# Editing a minibinder against a Roseobacteraceae DUF4864 protein

The target is a DUF4864 domain-containing protein from Roseobacteraceae.

Target sequence: MKQMLLTFLIVIGFAVGAGAEQNGKDGVAPQIEAVIDQQMRAFQSDDYVAAFGYAADNIRRMFGTAENFGEMVKRGYPMVHRPAEVRFGAMRQDGGAVWQRVLVRDGAGAFFALDYLMVPTEAGWRIAAVTLVGAPESA

Starting binder, 63 residues: MTEKEQIIASFEQIIRNIKQYFGYLVKEKLKNGEKVDDELIKDEEDFIEFVKKHEEKFIEENQ

The predicted pose of the binder on its target:
């Protein structure tokens, strides 16, 4: 018991030591993933005020209110409104912005690839666009 | 592009995403042996109109 726990801690120590300082792209990945995850959690509880707060200024200016934004998401991005499974894919730097691939499975098991355009602001990262990538895949 | 032009382009991109998603829904109905009913077609048209109304409002407010 104690020897296995010490061995486990040594293995964890290797992982920590192998986690040398990330470059700028790697250093922002947890922050971007958290913003996207928090917005999706807000959608799952129909908290459109909270969800709208994660949108960048361009989205806020496009729809004006959380209610209009929520209607857009419910009707046009139902896989974002009610995801069954979410995974983060590749990230691509684009100037000061980042494109984050998000893989979503809906309640019927259909698979969607989405690209999230993330922009930095004084309040943190915000979602400026969500683009459906290619044809969705059936369950 | 100006910020106004970028936001207008964002509305057009959302409309393209809508058409792509509803194209998927049509394909799924046909794959399952279902007919594409008027309700699905109307939903797409109404949703595109919803987005276009917001685009028009944005353009008006940012003359």
């Amino acid at each position: 018991m104690k020897q296995m726990l010490l061995t486990f801690l040594i293995v964890i120590g290797f992982a920590v030591g192998a986690g040398a300082e990330q470059n700028g792209k790697d250093g922002v990945a947890p922050q971007i993933e958290a913003v996207i995850d928090q917005q999706m959690r807000a959608f799952q509880s129909d908290d459109y005020v909270a969800a709208f707060g994660y949108a960048a200024d361009n989205i806020r200016r496009m729809f004006g209110t959380a209610e209009n934004f929520g209607e857009m998401v419910k009707r046009g991005y139902p896989m974002v409104h009610r995801p069954a499974e979410v995974r983060f894919g590749a990230m691509r730097q684009d100037g000061g912005a980042v494109w984050q691939r998000v893989l979503v499975r809906d309640g019927a098991g259909a698979f969607f690839a989405l690209d999230y355009l993330m922009v930095p602001t004084e309040a943190g990262w915000r979602i400026a666009a969500v683009t459906l990538v290619g044809a969705p895949e059936s369950a | 592009m100006t910020e106004k032009e970028q936001i207008i382009a964002s509305f057009e991109q959302i409309i393209r995403n809508i058409k792509q998603y509803f194209g998927y829904l049509v394909k799924e109905k046909l794959k399952n042996g279902e007919k594409v009913d008027d309700e699905l077609i109307k939903d797409e048209e109404d949703f595109i109109e919803f987005v276009k109304k917001h685009e028009e409002k944005f353009i008006e407010e940012n003359q």

All structures and binding outcomes here are predictions from modelled interfaces, not measurements.

## 1. Y24F

Binder Y24, in helix 1, rests against target F112 and P136. Y24F removes its hydroxyl, and predicted binding improves over the starting design.

F24 keeps those neighbors and also reaches target A110. The hydroxyl had no evident hydrogen-bond partner, so a plain ring probably settles more easily on this nonpolar patch. This mutant becomes the current lead.

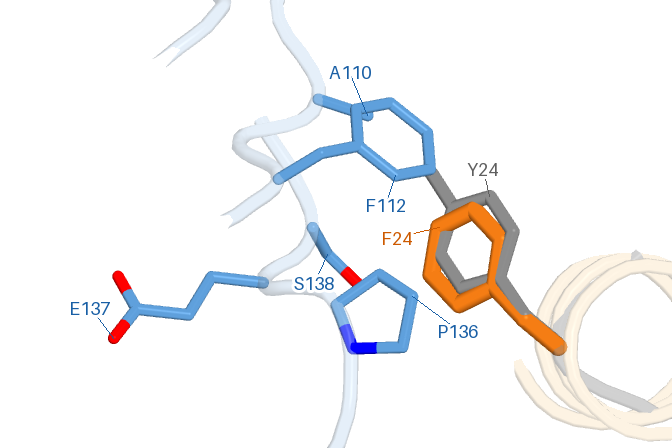
Y24F beside target A110, F112 and P136, with the old side chain gray, the new one orange and target residues blue. Dashes in these pictures mark polar contacts in a single prediction; the text goes by what most predictions agree on, which may be fewer bonds.

## 2. N17L

Binder N17, midway along helix 1, hydrogen-bonds to target Y77 and the backbone of target V130. With N17L in place, predicted binding is far weaker than for the current lead.

The model finds no reliable bound arrangement. Leucine is close to asparagine in size, but its side chain cannot hydrogen-bond, which likely leaves polar groups on the target unsatisfied. N17 stays.

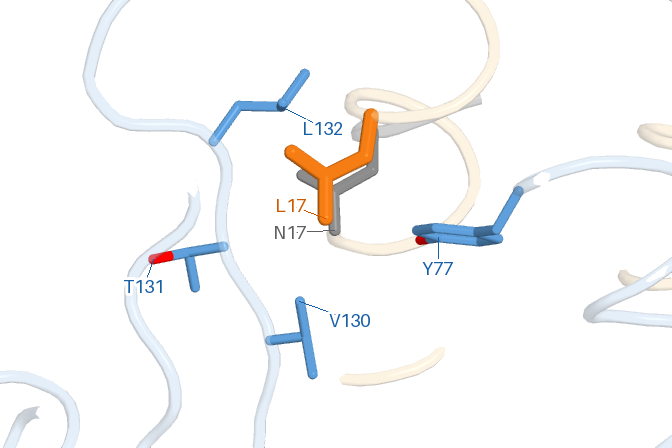
N17L with target Y77, V130, T131 and L132.

## 3. E3H and F11V

In binder helix 1, E3 forms a salt bridge with target R61, and F11 lies against target M62. Compared with the current lead, the E3H/F11V mutant is predicted to be far worse.

It cannot be placed on the target with confidence. Histidine gives up the negative charge facing the arginine, and valine removes much of a hydrophobic side chain. Either could be responsible, and both are dropped.

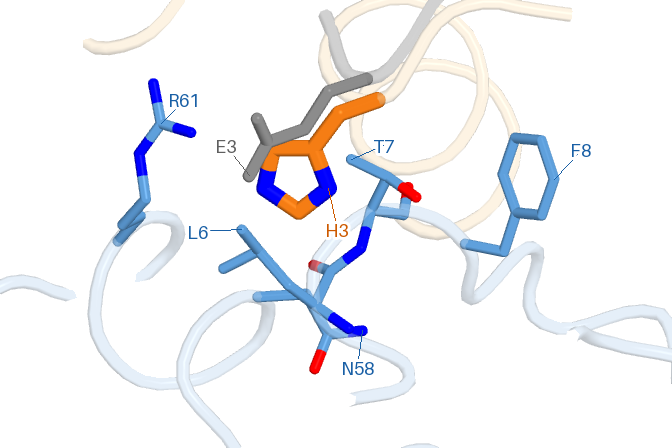
E3H with target N58 and R61 among the nearby residues.

## 4. I7R and F47L

Binder I7, in helix 1, contacts target N58, R61 and M62, while binder F47, in helix 2, covers target M72, R75 and G76. Together, I7R and F47L make the binder less sticky in the prediction.

R7 still touches target N58 and M62 but brings a positive charge near target R61, and binder N62 loses its hydrogen bond to that arginine. L47 retains only target R75. Charge repulsion is a plausible cause, though the pairing prevents a firm assignment. Neither edit is kept.

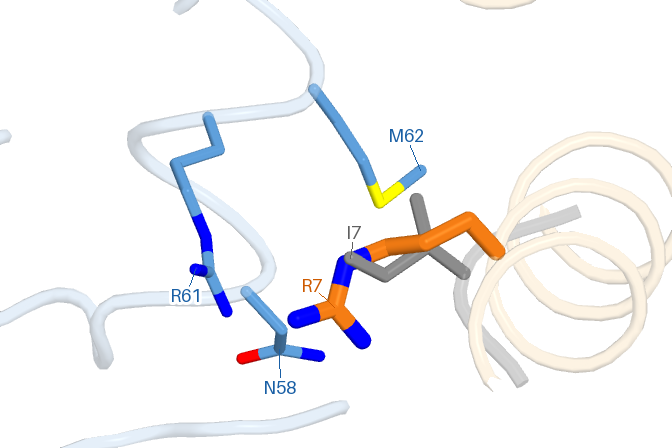
I7R next to target N58, R61 and M62.

## 5. N17D

Binder N17 still bonds to target Y77 and the V130 backbone. N17D swaps its amide for a carboxylate, and predicted binding improves over the current lead.

D17 keeps the bond to target Y77, takes its backbone bond from target L132 instead, and nestles against target T131 and L132. Binder Q13 also reaches target T131, and binder F11 picks up target F63. A carboxylate is a strong acceptor, which likely suits a tyrosine hydroxyl and an exposed backbone NH. The current lead now carries Y24F and N17D.

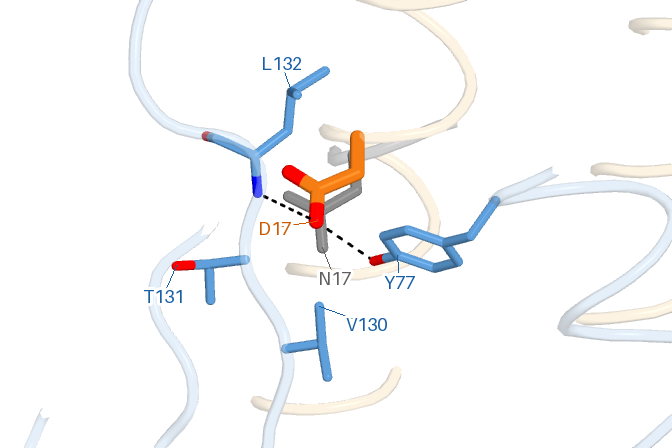
N17D among target Y77, V130, T131 and L132.

## 6. D17P and F58W

Binder D17 bridges target Y77 and the L132 backbone, whereas binder F58, in helix 2, only grazes target R61. With D17P and F58W in place, predicted binding is far weaker than for the current lead.

No dependable complex emerges. Proline removes the carboxylate and tends to disrupt a helix, so it is the natural suspect, but the bulkier tryptophan may contribute. Both are discarded.

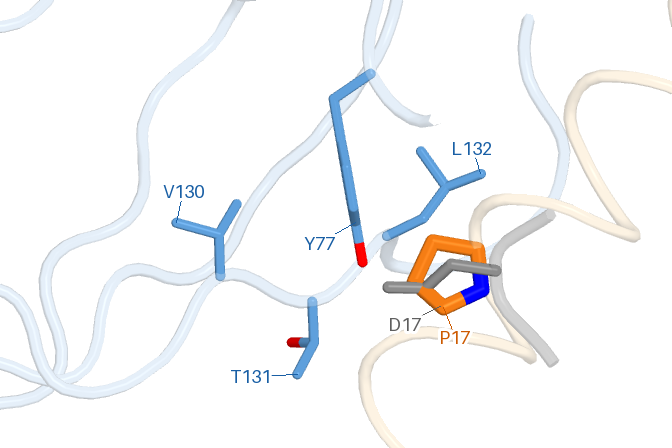
D17P with target Y77, V130, T131 and L132.

## 7. A9L

Binder A9, in helix 1, has no consistent contact with the target. The A9L mutant and the current lead come out equivalent in predicted binding.

L9 finds no steady partner either, although binder F58 leans more on target R61. Extra hydrophobic surface presumably offers little where there is nothing to bury it against. A9 stays.

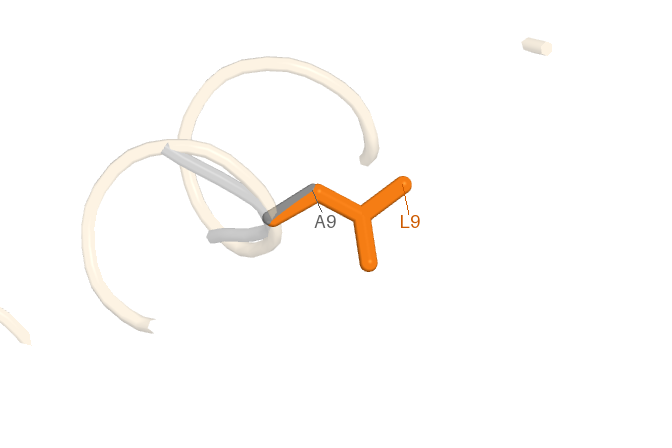
A9L, with no target residue close enough to be drawn.

## 8. D17A

D17A trims the binder aspartate that bonds to target Y77 and L132 down to a methyl group. This leaves the binder far less sticky toward the target in the model.

There is no trustworthy docked structure. Alanine is small and favors helices, so crowding or helix distortion is unlikely. Together with N17L, this points to side-chain hydrogen bonding as the requirement here. D17 stays.

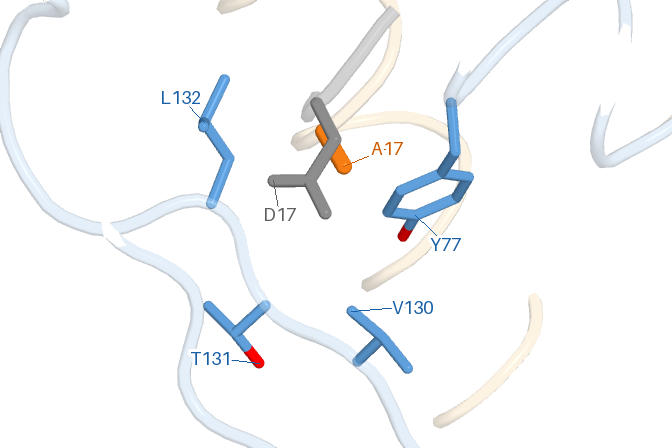
D17A with target Y77, V130, T131 and L132.

## 9. D46S

Binder D46, in helix 2, just brushes target R75. On changing it to serine, predicted binding holds steady against the current lead.

S46 hydrogen-bonds to target R75. A bond to a flexible arginine may do little more than replace one to water, and the edit also sacrifices a complementary charge. It is not carried forward.

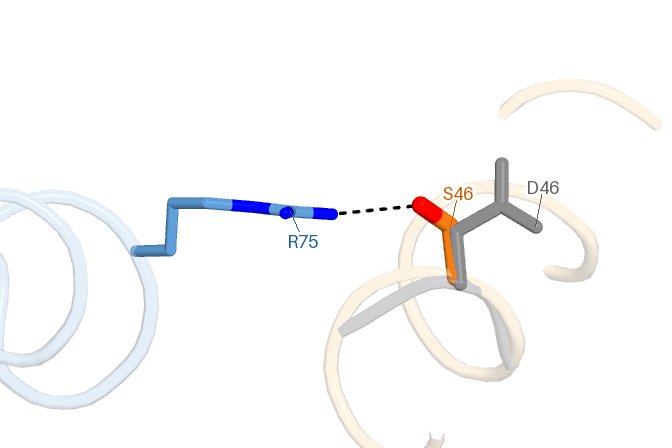
D46S beside target R75.

## 10. F24Y and F58L

Binder F24 now spans target A110, F112 and P136 through S138, and binder F58 sits at the fringe of target R61. With F24Y and F58L in place, predicted binding is far weaker than for the current lead.

Y24 retreats to target F112 and P136, while L58 settles against target R61 and M62. Elsewhere, binder I7 loses target M62, binder F50 loses target M72, and binder N62 no longer bonds to target R61. The first mutant already favored phenylalanine over tyrosine, but F58L may add to the loss by shifting the helices. Neither is kept.

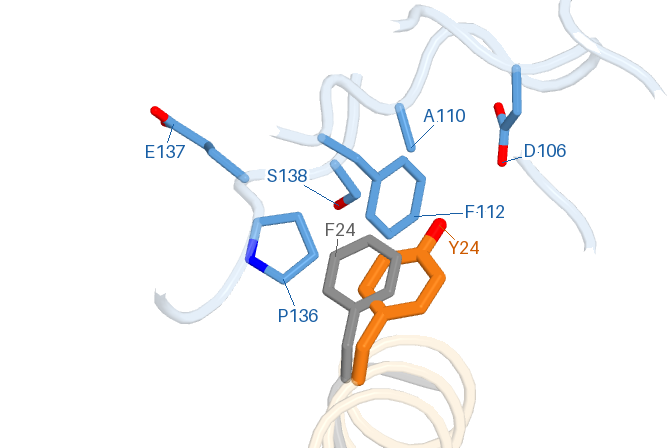
F24Y near target A110, F112, P136, E137 and S138.

## 11. S10G

Binder S10, in helix 1, lies against target M62. S10G removes the side chain, and the prediction is about level with the current lead.

G10 hardly reaches target M62, and binder I7 loses touch with it too. The serine contact apparently contributes little. S10 stays for this round.

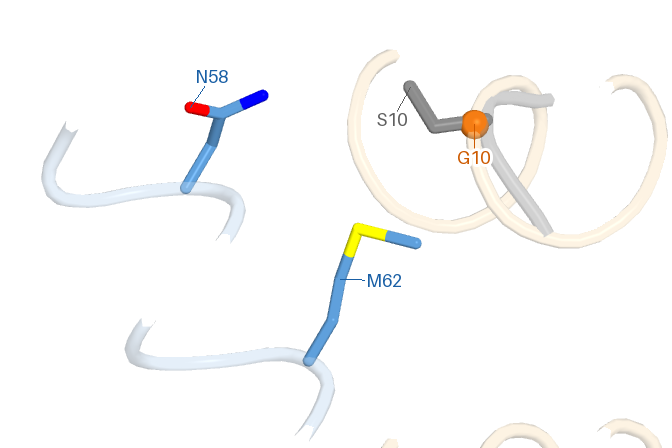
S10G near target N58 and M62.

## 12. S10Q and F47A

Binder S10 touches target M62, and binder F47 covers target M72, R75 and G76. S10Q and F47A together make the binder stickier in the prediction.

Q10 keeps target M62 and adds hydrogen bonds to target N58 and the A128 backbone. A47 touches only target R75, but binder I18 now meets target G76, binder F50 gains target R75, and binder F58 rests on target R61. The gain could come from the new bonds or from closer seating once the ring is gone, and this mutant alone cannot say which. Both edits join the current lead.

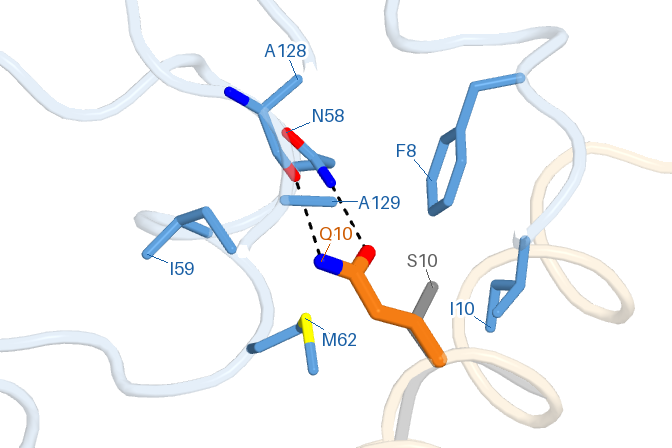
S10Q with target N58, M62 and A128 among the surrounding residues.

## 13. Q20M

Binder Q20, in helix 1, contacts target L132 and P136 and hydrogen-bonds to the backbone of target G134. With methionine there, predicted binding holds steady against the current lead.

M20 retains only target L132. Either the lost bond is worth little, or hydrophobic contact with the leucine compensates. Q20 stays.

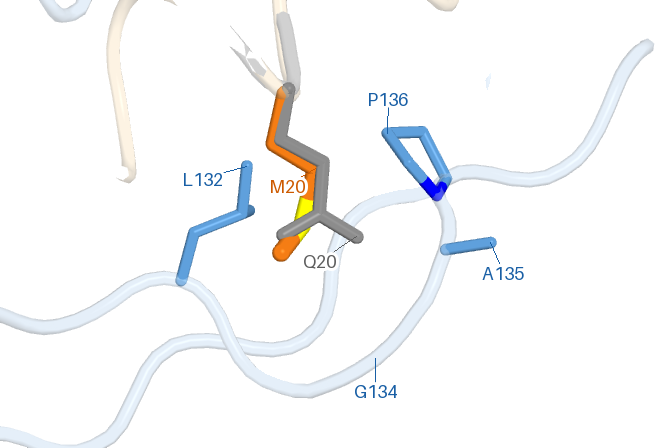
Q20M alongside target L132, G134, A135 and P136.

## 14. D46Q

Binder D46 remains at the edge of target R75. With D46Q in place, predicted binding is about the same as for the current lead.

Q46 hydrogen-bonds to target R75, and binder F24 slips off target S138. As with serine, a new bond to this arginine brings no evident benefit, suggesting a tolerant rim position. D46 stays.

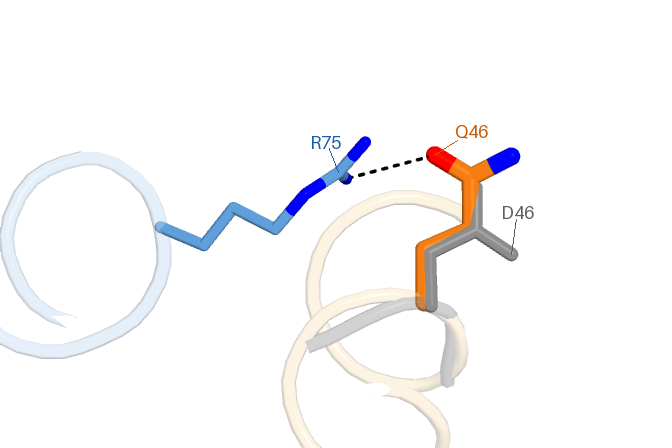
D46Q beside target R75.

## 15. F22I and E28Y

In binder helix 1, F22 skims target R75, and E28 hydrogen-bonds to target S138. Set against the current lead, the F22I/E28Y mutant is predicted to be worse.

I22 has no steady target contact. Y28 moves to target G109 and A110 and bonds to the backbone of target A108. Binder F24 trades target A110 and E137 for L132, G134 and A135, while binder Q20 loses its bond to target G134. Tyrosine may be displacing F24, or the smaller residue at 22 may loosen the binder's own packing. Both edits are dropped.

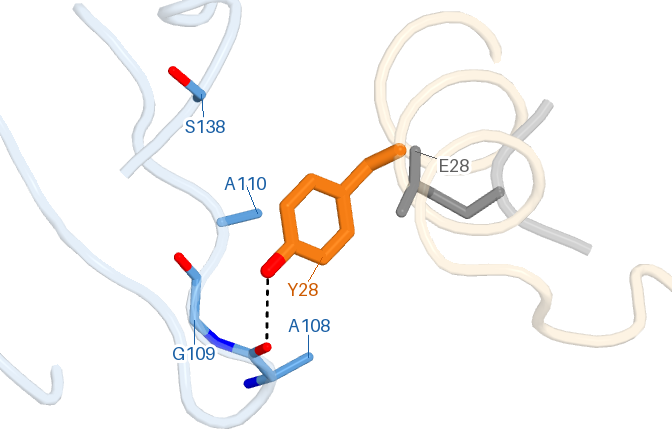
E28Y with target A108, G109, A110 and S138.

## 16. I14Y

Binder I14, in helix 1, sits against target F63 and Y77. I14Y leaves the binder no more or less sticky in the model.

Y14 keeps both neighbors and extends to target M62 and M72. There is evidently room for a ring, but the contacts don't explain why the wider reach earns nothing. I14 stays.

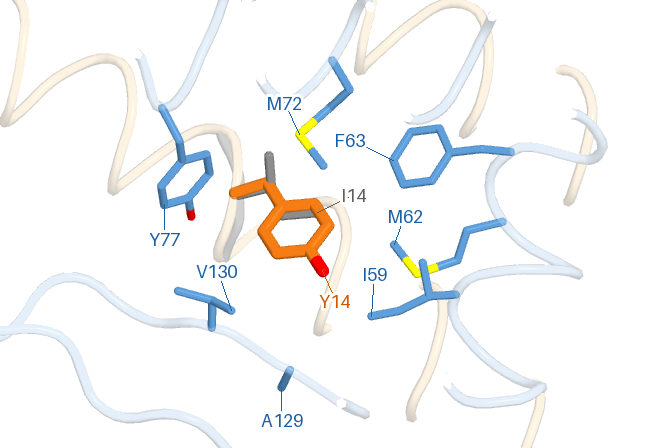
I14Y surrounded by target M62, F63, M72 and Y77.

## 17. F24R

Binder F24 lies across target A110, F112 and the P136 to S138 loop segment. On replacing it with arginine, predicted binding holds steady against the current lead.

R24 keeps target F112 and hydrogen-bonds to the backbone of target V133. Binder Q20 gains a bond to the target L132 backbone, while binder E28 and K31 let go of target S138. Arginine's long, flat-tipped side chain may preserve some packing while new polar contacts offset the rest, so an aromatic ring is not the only solution. F24 stays.

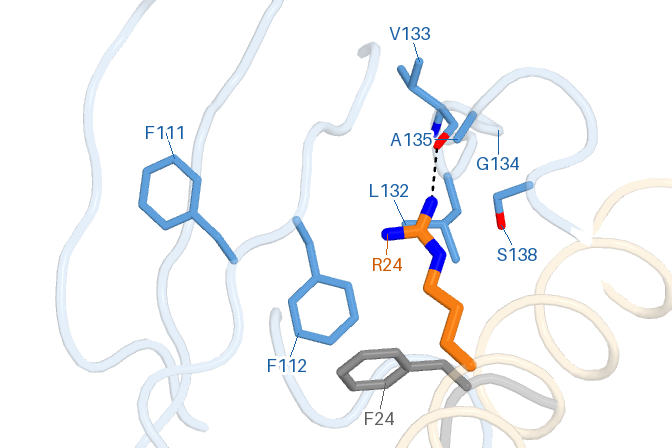
F24R with target F112, L132, V133 and S138 among its neighbors.

## 18. Q10G

Binder Q10 touches target M62 and bonds to target N58 and the A128 backbone. With Q10G in place, predicted binding is about the same as for the current lead.

Those bonds vanish, G10 only skims target M62, and binder I7 loses that contact. Glycine has now matched both serine and glutamine, which indirectly suggests that F47A supplied most of the gain in mutant 12. Q10 is retained.

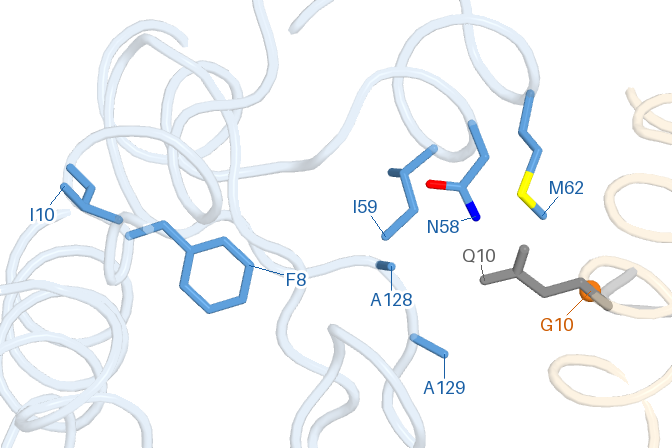
Q10G with target N58, M62 and A128 among the surrounding residues.

## What the predictions favor

The best design is mutant 12, carrying S10Q, N17D, Y24F and F47A. It has a confidently modelled interface and is predicted to bind far better than the starting design.

Final sequence: MTEKEQIIAQFEQIIRDIKQYFGFLVKEKLKNGEKVDDELIKDEEDAIEFVKKHEEKFIEENQ

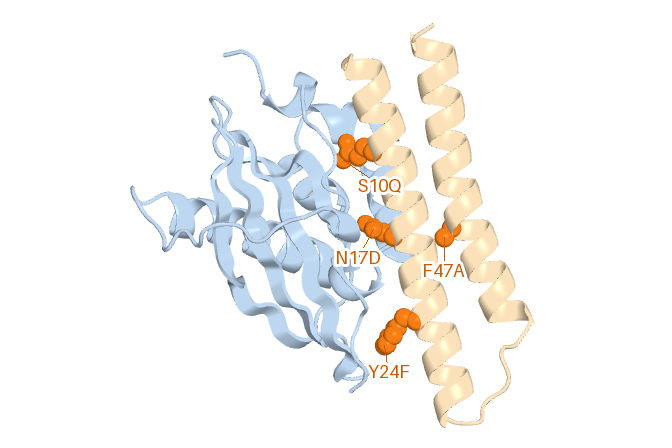
The final complex, with the target pale blue, the binder pale orange and the side chains that differ from the start as orange spheres.

Above all, the predictions favor a short hydrogen-bond acceptor at binder position 17, between target Y77 and the V130 to L132 strand. Aspartate does best and asparagine works, while leucine and alanine leave no credible complex. At binder position 24, facing target F112, phenylalanine beats tyrosine, and arginine does about as well as phenylalanine through different contacts. Alanine appears preferable to phenylalanine at binder position 47, though that evidence is indirect.

Around these, binder I7, F11 and I14 cover the hydrophobic patch at target M62 and F63, with tyrosine also tolerated at 14. Binder Y21 meets target P78, M79 and F112, and binder F50 and H54 lie along the target helix around N68, although these were never edited. Target R61 pairs with binder E3, so the cautious choice is to keep that acid and avoid a positive charge at binder position 7. That advice, like keeping binder F11, F22, E28 and F58, rests on paired edits.

Binder positions 9, 10, 20 and 46 tolerate the single edits tried, and adding hydrogen bonds or bulk there is no assurance of better predicted binding.